A minibinder against an Arthrobacter DUF2690 protein

A tryptophan lies on one strand of the DUF2690 domain-containing protein from Arthrobacter, offering its broad indole ring to a binding partner. Around it are methionine and valine side chains, two arginines and phenylalanine-bearing loops. Here a 74-residue minibinder is varied against this site. All structures and changes in binding are predictions, and none has been measured.

Target: MWKRKAVAALILAGGMALGLPTGAQAAPAHHPLEGTDPTATGCNIGAYVVKSWDMRNAVYNEVQGLAQLVYSPACGMNWVNVYGFTSGNSYRVVMHGHAEGSSFYETAVGAGGSAATLQTYAPGSTCVDVMWQISNTTSLFREGWGTSTIC

Starting binder: NMKIELNLDLSDEQYDKLMEALEPYKDYYTINDDDTLVIDTGDDDELADEIFEALIKLLWEFGDPPSDRIKVIR

Predicted starting complex, target first:
Amino acid sequence: MWKRKAVAALILAGGMALGLPTGAQAAPAHHPLEGTDPTATGCNIGAYVVKSWDMRNAVYNEVQGLAQLVYSPACGMNWVNVYGFTSGNSYRVVMHGHAEGSSFYETAVGAGGSAATLQTYAPGSTCVDVMWQISNTTSLFREGWGTSTIC
Amino acid sequence: NMKIELNLDLSDEQYDKLMEALEPYKDYYTINDDDTLVIDTGDDDELADEIFEALIKLLWEFGDPPSDRIKVIR
């Protein structure tokens, strides 16, 4: 069922992208696996780490977590893993894809935890922005952070 | 008590977009004569985090490395 909005700014079923009206309306375009789980989709099979960051706490001058950008050649998808080691902090990552239809994906863990963001389509030299941060869970202060753009 | 310092070496278009994005937070920032913007939310660390996230995302849309432009000061 197709719904007409009062303005021609739609978010419509992806199958209409090639036939959609032009002018004041733009249909979003994105990869079918955009924003999905890398394990549930099988994209994690054969994936490899492209870049790693030691998450250094600037207050204590010590590495307290690990962030990894992972690429799936089978799917053309990227995601970020995060691992937290040291008690008392939250270890968070944010990923932003540069391809059309990409979004911001994030996850966070405590000590002893690990997680992966949802994935974004960024094959070949398509860039991804990554931020990692360490926040103190008691004071809610940011105790370390960094960003990179990987192409 | 997080303070955020932002370098304003931006194009006119980027500066206008920054000011638009910061309009909800106008009571919390000062623009210094050395072209830096300082955000101070006092004890409201949740608001400081909110503003920090907005700045990161905006700088990424500009294609600017946020680590080159933002300092977080305790």

The binder's second helix lays Phe52 and Ile56 against the target's Trp145 and Met131, and sets Trp60 over a neighboring patch. Its fourth strand brings Ile70 and Val72 to Trp145 as well. Substitutions always refer to the binder, and each mutant is made from, and compared with, the best design so far.

The mutant D45A+F52Q is predicted to be severely damaging. The binder's Asp45 only grazes the target loop from Ser139 to Phe141, whereas its Phe52 rests on the target's Met131, Arg142 and Trp145. The mutant has no reliable modelled placement. Exchanging an aromatic ring for a polar amide seems the likelier cause, although the pair does not isolate it.

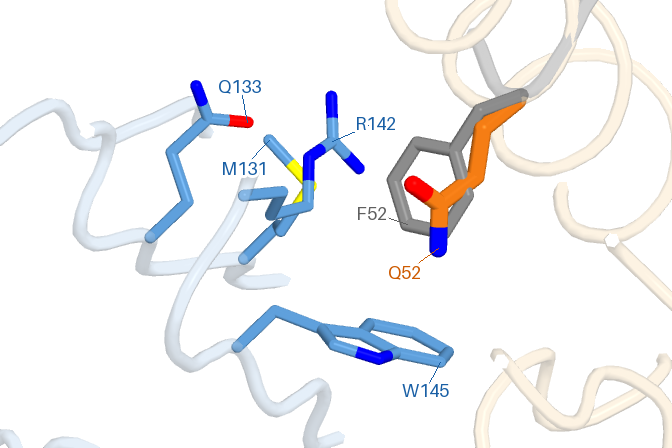
F52Q, with the old side chain in gray, the new one in orange, and the target's Met131, Gln133, Arg142 and Trp145 in blue. Here and below, any dashes link polar atoms that lie close in one sampled model; only those that persist from model to model count as bonds in the text.

With N7D+P65N, computed binding goes up. Position 7, on the binder's first strand, has no lasting contact with the target in either form. Neither does the binder's loop residue Pro65, but its replacement, Asn65, hydrogen-bonds to the target's Thr147. That bond is a plausible source of the gain, though the binder also shifts and its Phe52 loses touch with the target's Met131. Both substitutions are carried forward.

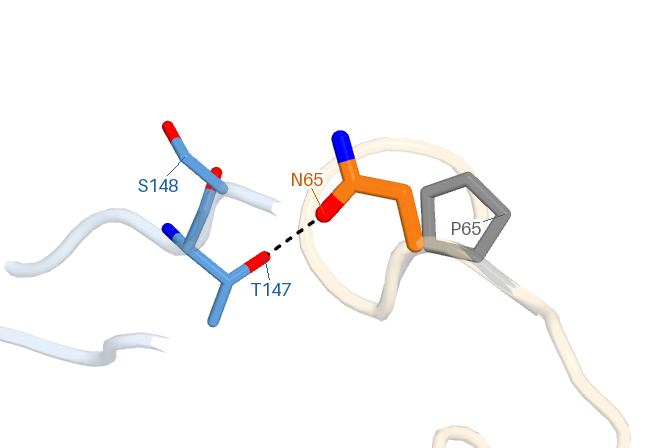
P65N beside the target's Thr147 and Ser148.

Predicted binding is improved by A48Q+E53M+S67Q. On the binder's helix, Gln48 reaches the target's Arg142 with a hydrogen bond that alanine cannot make. Met53 gives up the glutamate's salt bridges to the target's Arg92 and Arg142 and instead lies against Arg92 and Met131, while the binder's Asp49 takes up a salt bridge to Arg92. In the binder's loop, Gln67 retains the serine's backbone-mediated hydrogen bonds with the target's Thr147 and adds packing against Trp145 and Gly146. Longer side chains may cover the site better, even though the binder's Ile56 and Trp60 lose contact with the target's Met131 and Thr147, respectively. The three are kept together, their separate contributions unknown.

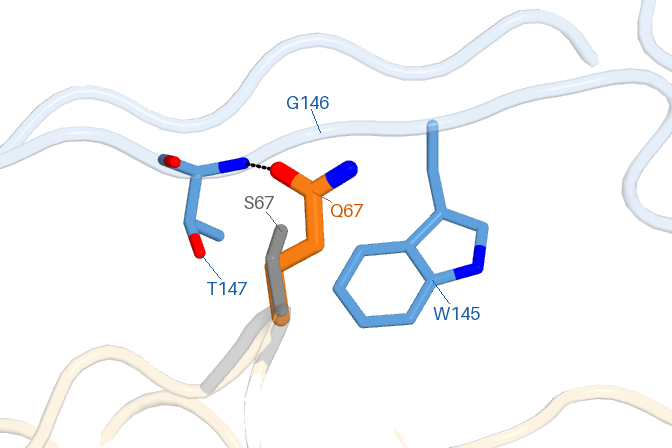
S67Q with the target's Trp145, Gly146 and Thr147.

Computed binding goes down sharply with F52L+R74Q. The binder's Leu52 touches the target's Phe141 in place of Met131, Arg142 and Trp145. At the binder's C-terminus, Gln74 loses the arginine's contact with the target's Val59 and its hydrogen bond to the backbone of Arg142. Either loss could matter.

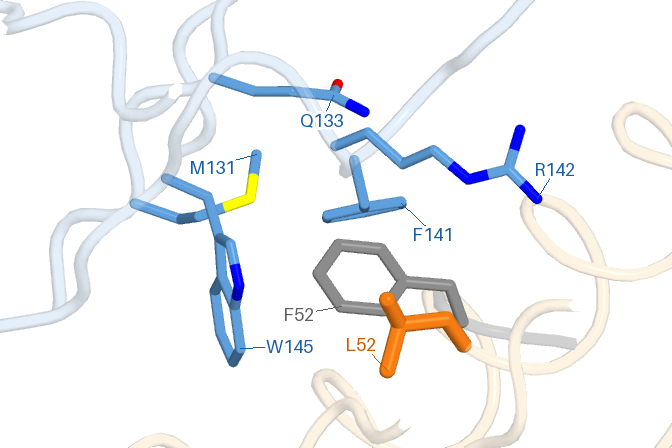
F52L among the target's Met131, Gln133, Phe141, Arg142 and Trp145.

F52A, on its own, reduces predicted binding. The binder's Ala52 likewise leaves the phenylalanine's partners for the target's Phe141, and the salt bridge from the binder's Asp49 to the target's Arg142 disappears. New contacts elsewhere do not make up the difference. The ring itself therefore contributes, probably by covering both the target's indole and the long arginine side chain beside it.

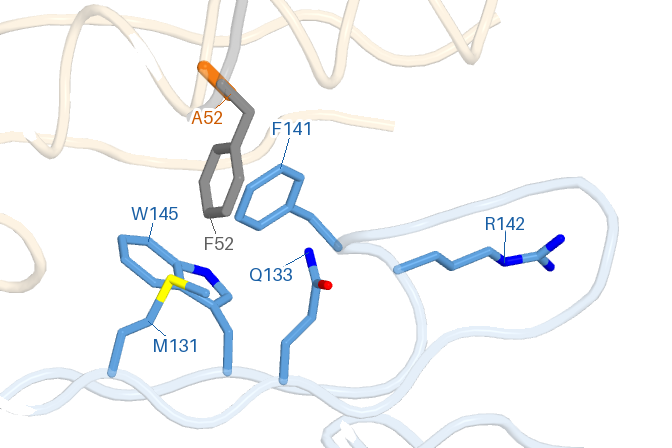
F52A with the target's Met131, Gln133, Phe141, Arg142 and Trp145.

The charge reversal R74E is predicted to be tolerated, with little change either way, and is not adopted. The binder's Glu74 keeps neither of the arginine's contacts with the target's Val59 and Arg142. These appear dispensable, which points to position 52 as the main liability in F52L+R74Q.

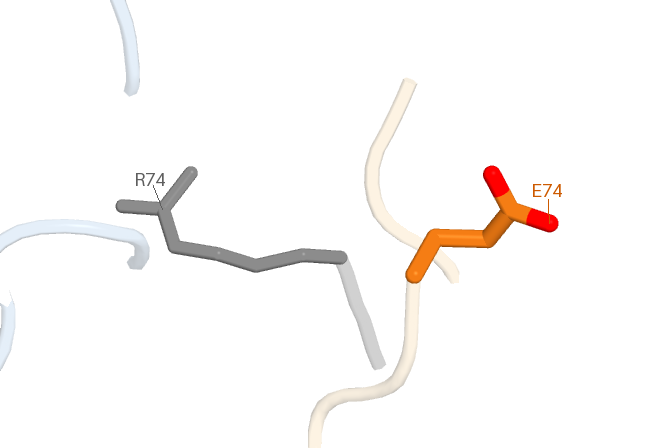
R74E, with the old binder overlaid on the new pose and no target residue near enough to draw.

For I4M+I56N, predicted binding is greatly reduced. Position 4, on the binder's first strand, stays clear of the target. The binder's Ile56 presses against the target's Trp145, but Asn56 only brushes that residue, Met131 and Thr147. An amide is probably a poor partner for this largely nonpolar surface, although Met4 could also disturb the binder's fold.

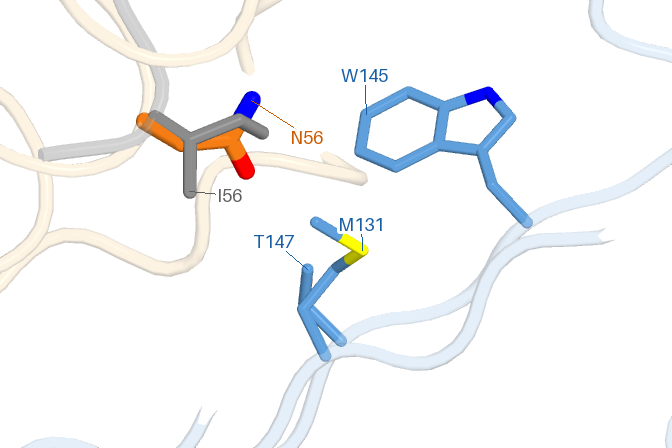
I56N near the target's Met131, Trp145 and Thr147.

F52L+R74M is far inferior in the prediction. The binder's Met74 trades the arginine's contacts for packing on the target's Arg142, and its Leu52 again ends up against the target's Phe141. The binder shifts, and its Asp49 loses the salt bridge to Arg142. Hydrophobicity alone seems insufficient at position 52. Why these leucine mutants fare worse than the lone alanine is not clear from the contacts.

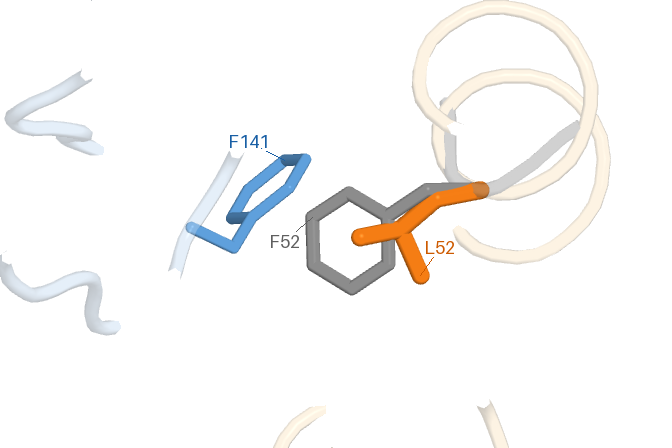
F52L beside the target's Phe141, with the old binder overlaid on the new pose.

M53P+E61H sends computed binding steeply down. The binder's Met53 had rested on the target's Arg92 and Met131, and its Glu61 had only skimmed the target's Phe104; no dependable arrangement emerges for the mutant. Proline lacks the backbone NH that a helix needs, so it may distort the main binding helix as well as remove methionine's packing.

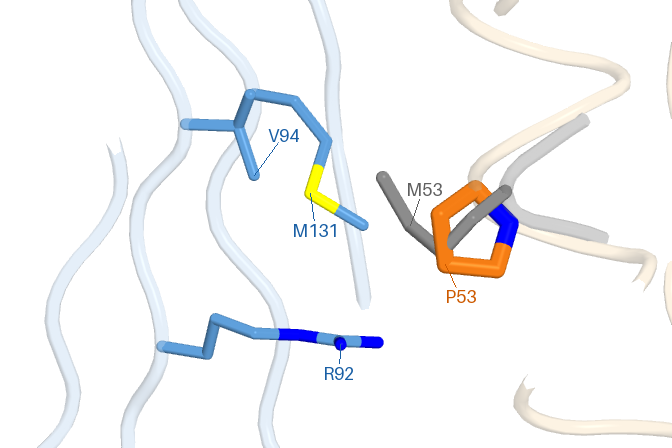
M53P overlaid on the earlier design's pose, with the target's Arg92, Val94 and Met131.

A large drop in predicted binding follows M2E+F52Q. Near the binder's N-terminus, Glu2 keeps methionine's contact with the target's Phe141 but not with Arg142. The binder's Gln52 lies against Arg142 and hydrogen-bonds to it, yet leaves the target's Met131 and Trp145. The new bond apparently cannot replace the ring's packing, though Glu2 may share the cost.

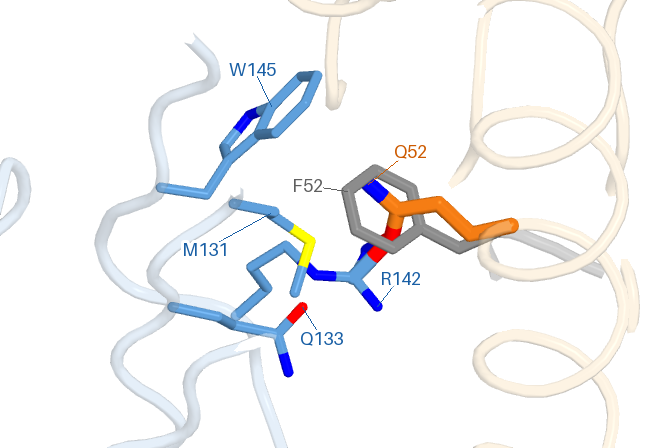
F52Q with the target's Met131, Gln133, Arg142 and Trp145.

V72I is predicted to be advantageous. Both valine and isoleucine at this position on the binder's fourth strand pack against the target's Trp145, and in the mutant the binder's Met53 also reaches the target's Val94. Isoleucine keeps the beta-branching that suits a strand, and its extra carbon probably fills the space beside the indole more closely. The substitution is retained.

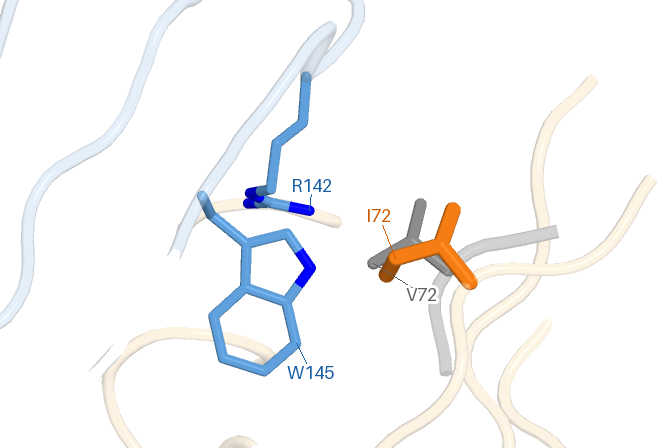
V72I next to the target's Arg142 and Trp145.

Predicted binding falls heavily with K57V+W60K. The binder's Lys57 had lain along the target's Phe104, and its Trp60 had spanned the target's Val94, His96, Phe104, Asp129, Val130 and Met131. The mutant cannot be placed with confidence. A thin, charged lysine is unlikely to cover the patch as an indole does, and the short valine may add to the loss.

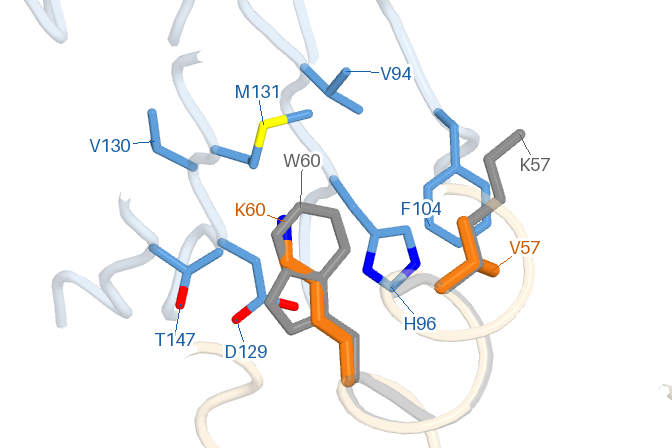
K57V+W60K overlaid on the earlier design's pose, with the target's Val94, His96, Phe104, Asp129, Val130, Met131 and Thr147.

The triple mutant N1K+P66F+I72T is predicted to be highly damaging. Beforehand, the binder's Asn1 is in marginal contact with the target's Phe141, Pro66 sits on the target's Thr147, and Ile72 on its Trp145. Afterward the complex is too uncertain to read. Replacing proline may loosen the binder's loop, and threonine would bring a hydroxyl to a nonpolar contact, but these effects cannot be separated.

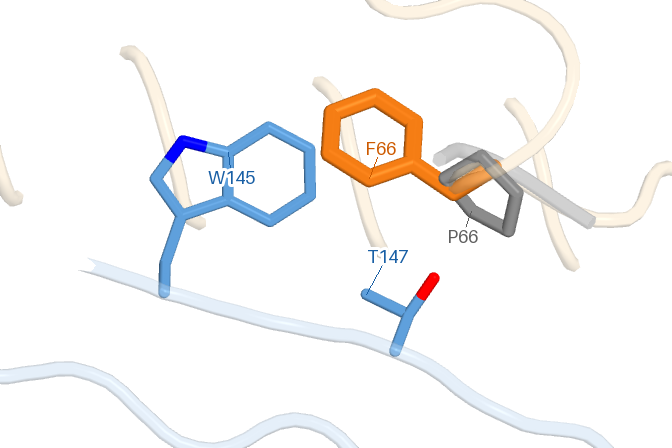
P66F with the target's Trp145 and Thr147.

D45A+E46L raises computed binding. On the binder's second helix, Ala45 maintains the aspartate's contact with the target's Leu140, and Leu46 joins it where glutamate had no consistent partner. Two nonpolar, helix-favoring residues plausibly suit this leucine better than two carboxylates. The pair is carried forward, and its outcome further implicates Gln52 in the earlier D45A+F52Q.

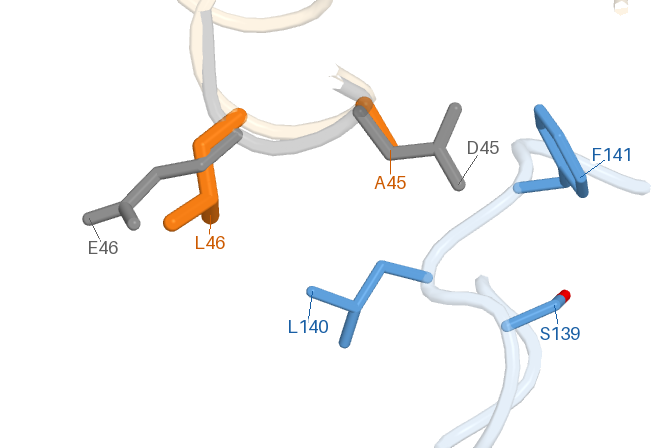
D45A+E46L beside the target's Ser139, Leu140 and Phe141.

With F52I+I72A, predicted binding is much reduced. The binder's Ile52 leaves the target's Arg142 and Trp145 for Phe141, and Ala72 no longer reaches Trp145. The binder's Leu46 also parts from the target's Leu140, and its Asp49 from Arg142. Withdrawing both side chains from the indole probably unsettles the surrounding interface.

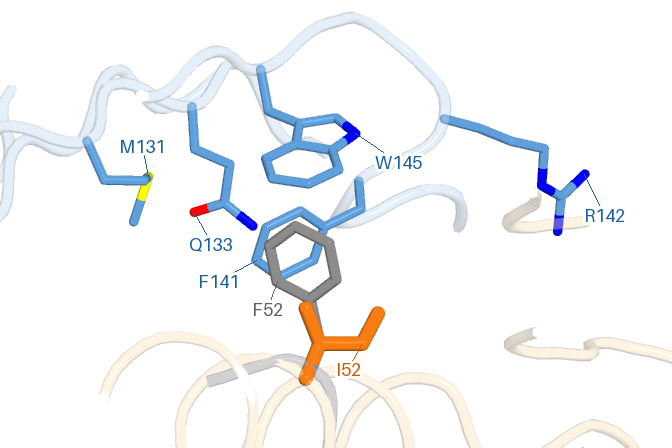
F52I among the target's Met131, Gln133, Phe141, Arg142 and Trp145.

W60L+I70F brings a steep fall in computed binding. It alters the binder's Trp60, spread over the patch around the target's Val94 and Phe104, and its Ile70, set against the target's Trp145. No trustworthy complex results. Leucine may be too small for the patch, and phenylalanine may crowd the strand position; neither is tested alone.

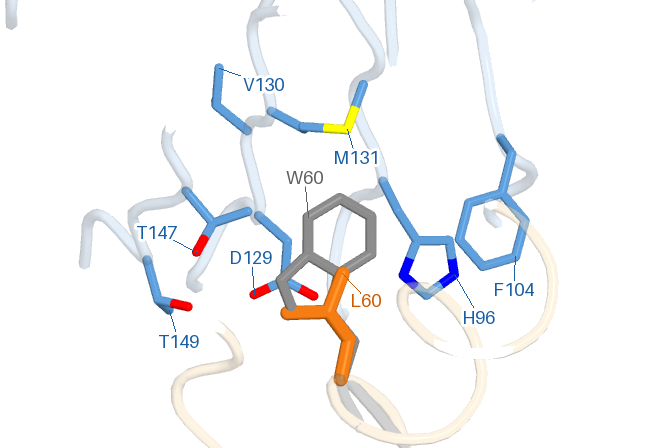
W60L overlaid on the earlier design's pose, with the target's His96, Phe104, Asp129, Val130, Met131, Thr147 and Thr149.

The best design overall carries N7D+D45A+E46L+A48Q+E53M+P65N+S67Q+V72I. Its predicted binding is far better than that of the starting binder, and its interface is modelled with confidence.

Final binder: NMKIELDLDLSDEQYDKLMEALEPYKDYYTINDDDTLVIDTGDDALLQDEIFMALIKLLWEFGDNPQDRIKIIR

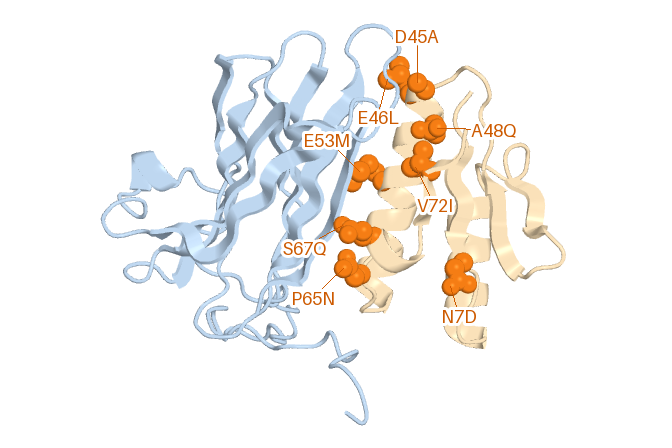
The final complex, with the target in pale blue, the binder in pale orange, and side chains that differ from the start as orange spheres.

The predictions favor a binder that surrounds the target's Trp145 with nonpolar side chains: phenylalanine at binder position 52 and isoleucines at 56, 70 and 72. The evidence is most direct at 52 and 72, where single substitutions were tried. They also favor keeping Trp60 over the target's Val94, His96, Phe104 and Met131, with Met53 alongside, and placing Ala45 and Leu46 against the target's Leu140, although these preferences rest on combined substitutions.

Polar groups are favored where they have partners: the binder's Gln48 and Asp49 at the target's arginines, and its Asn65 and Gln67 at the target's Thr147. The binder's Arg74 appears optional. The changes to avoid, on these predictions, are loss of the aromatic rings at binder positions 52 and 60, small or polar replacements at 56 and 72, and proline within the binding helix.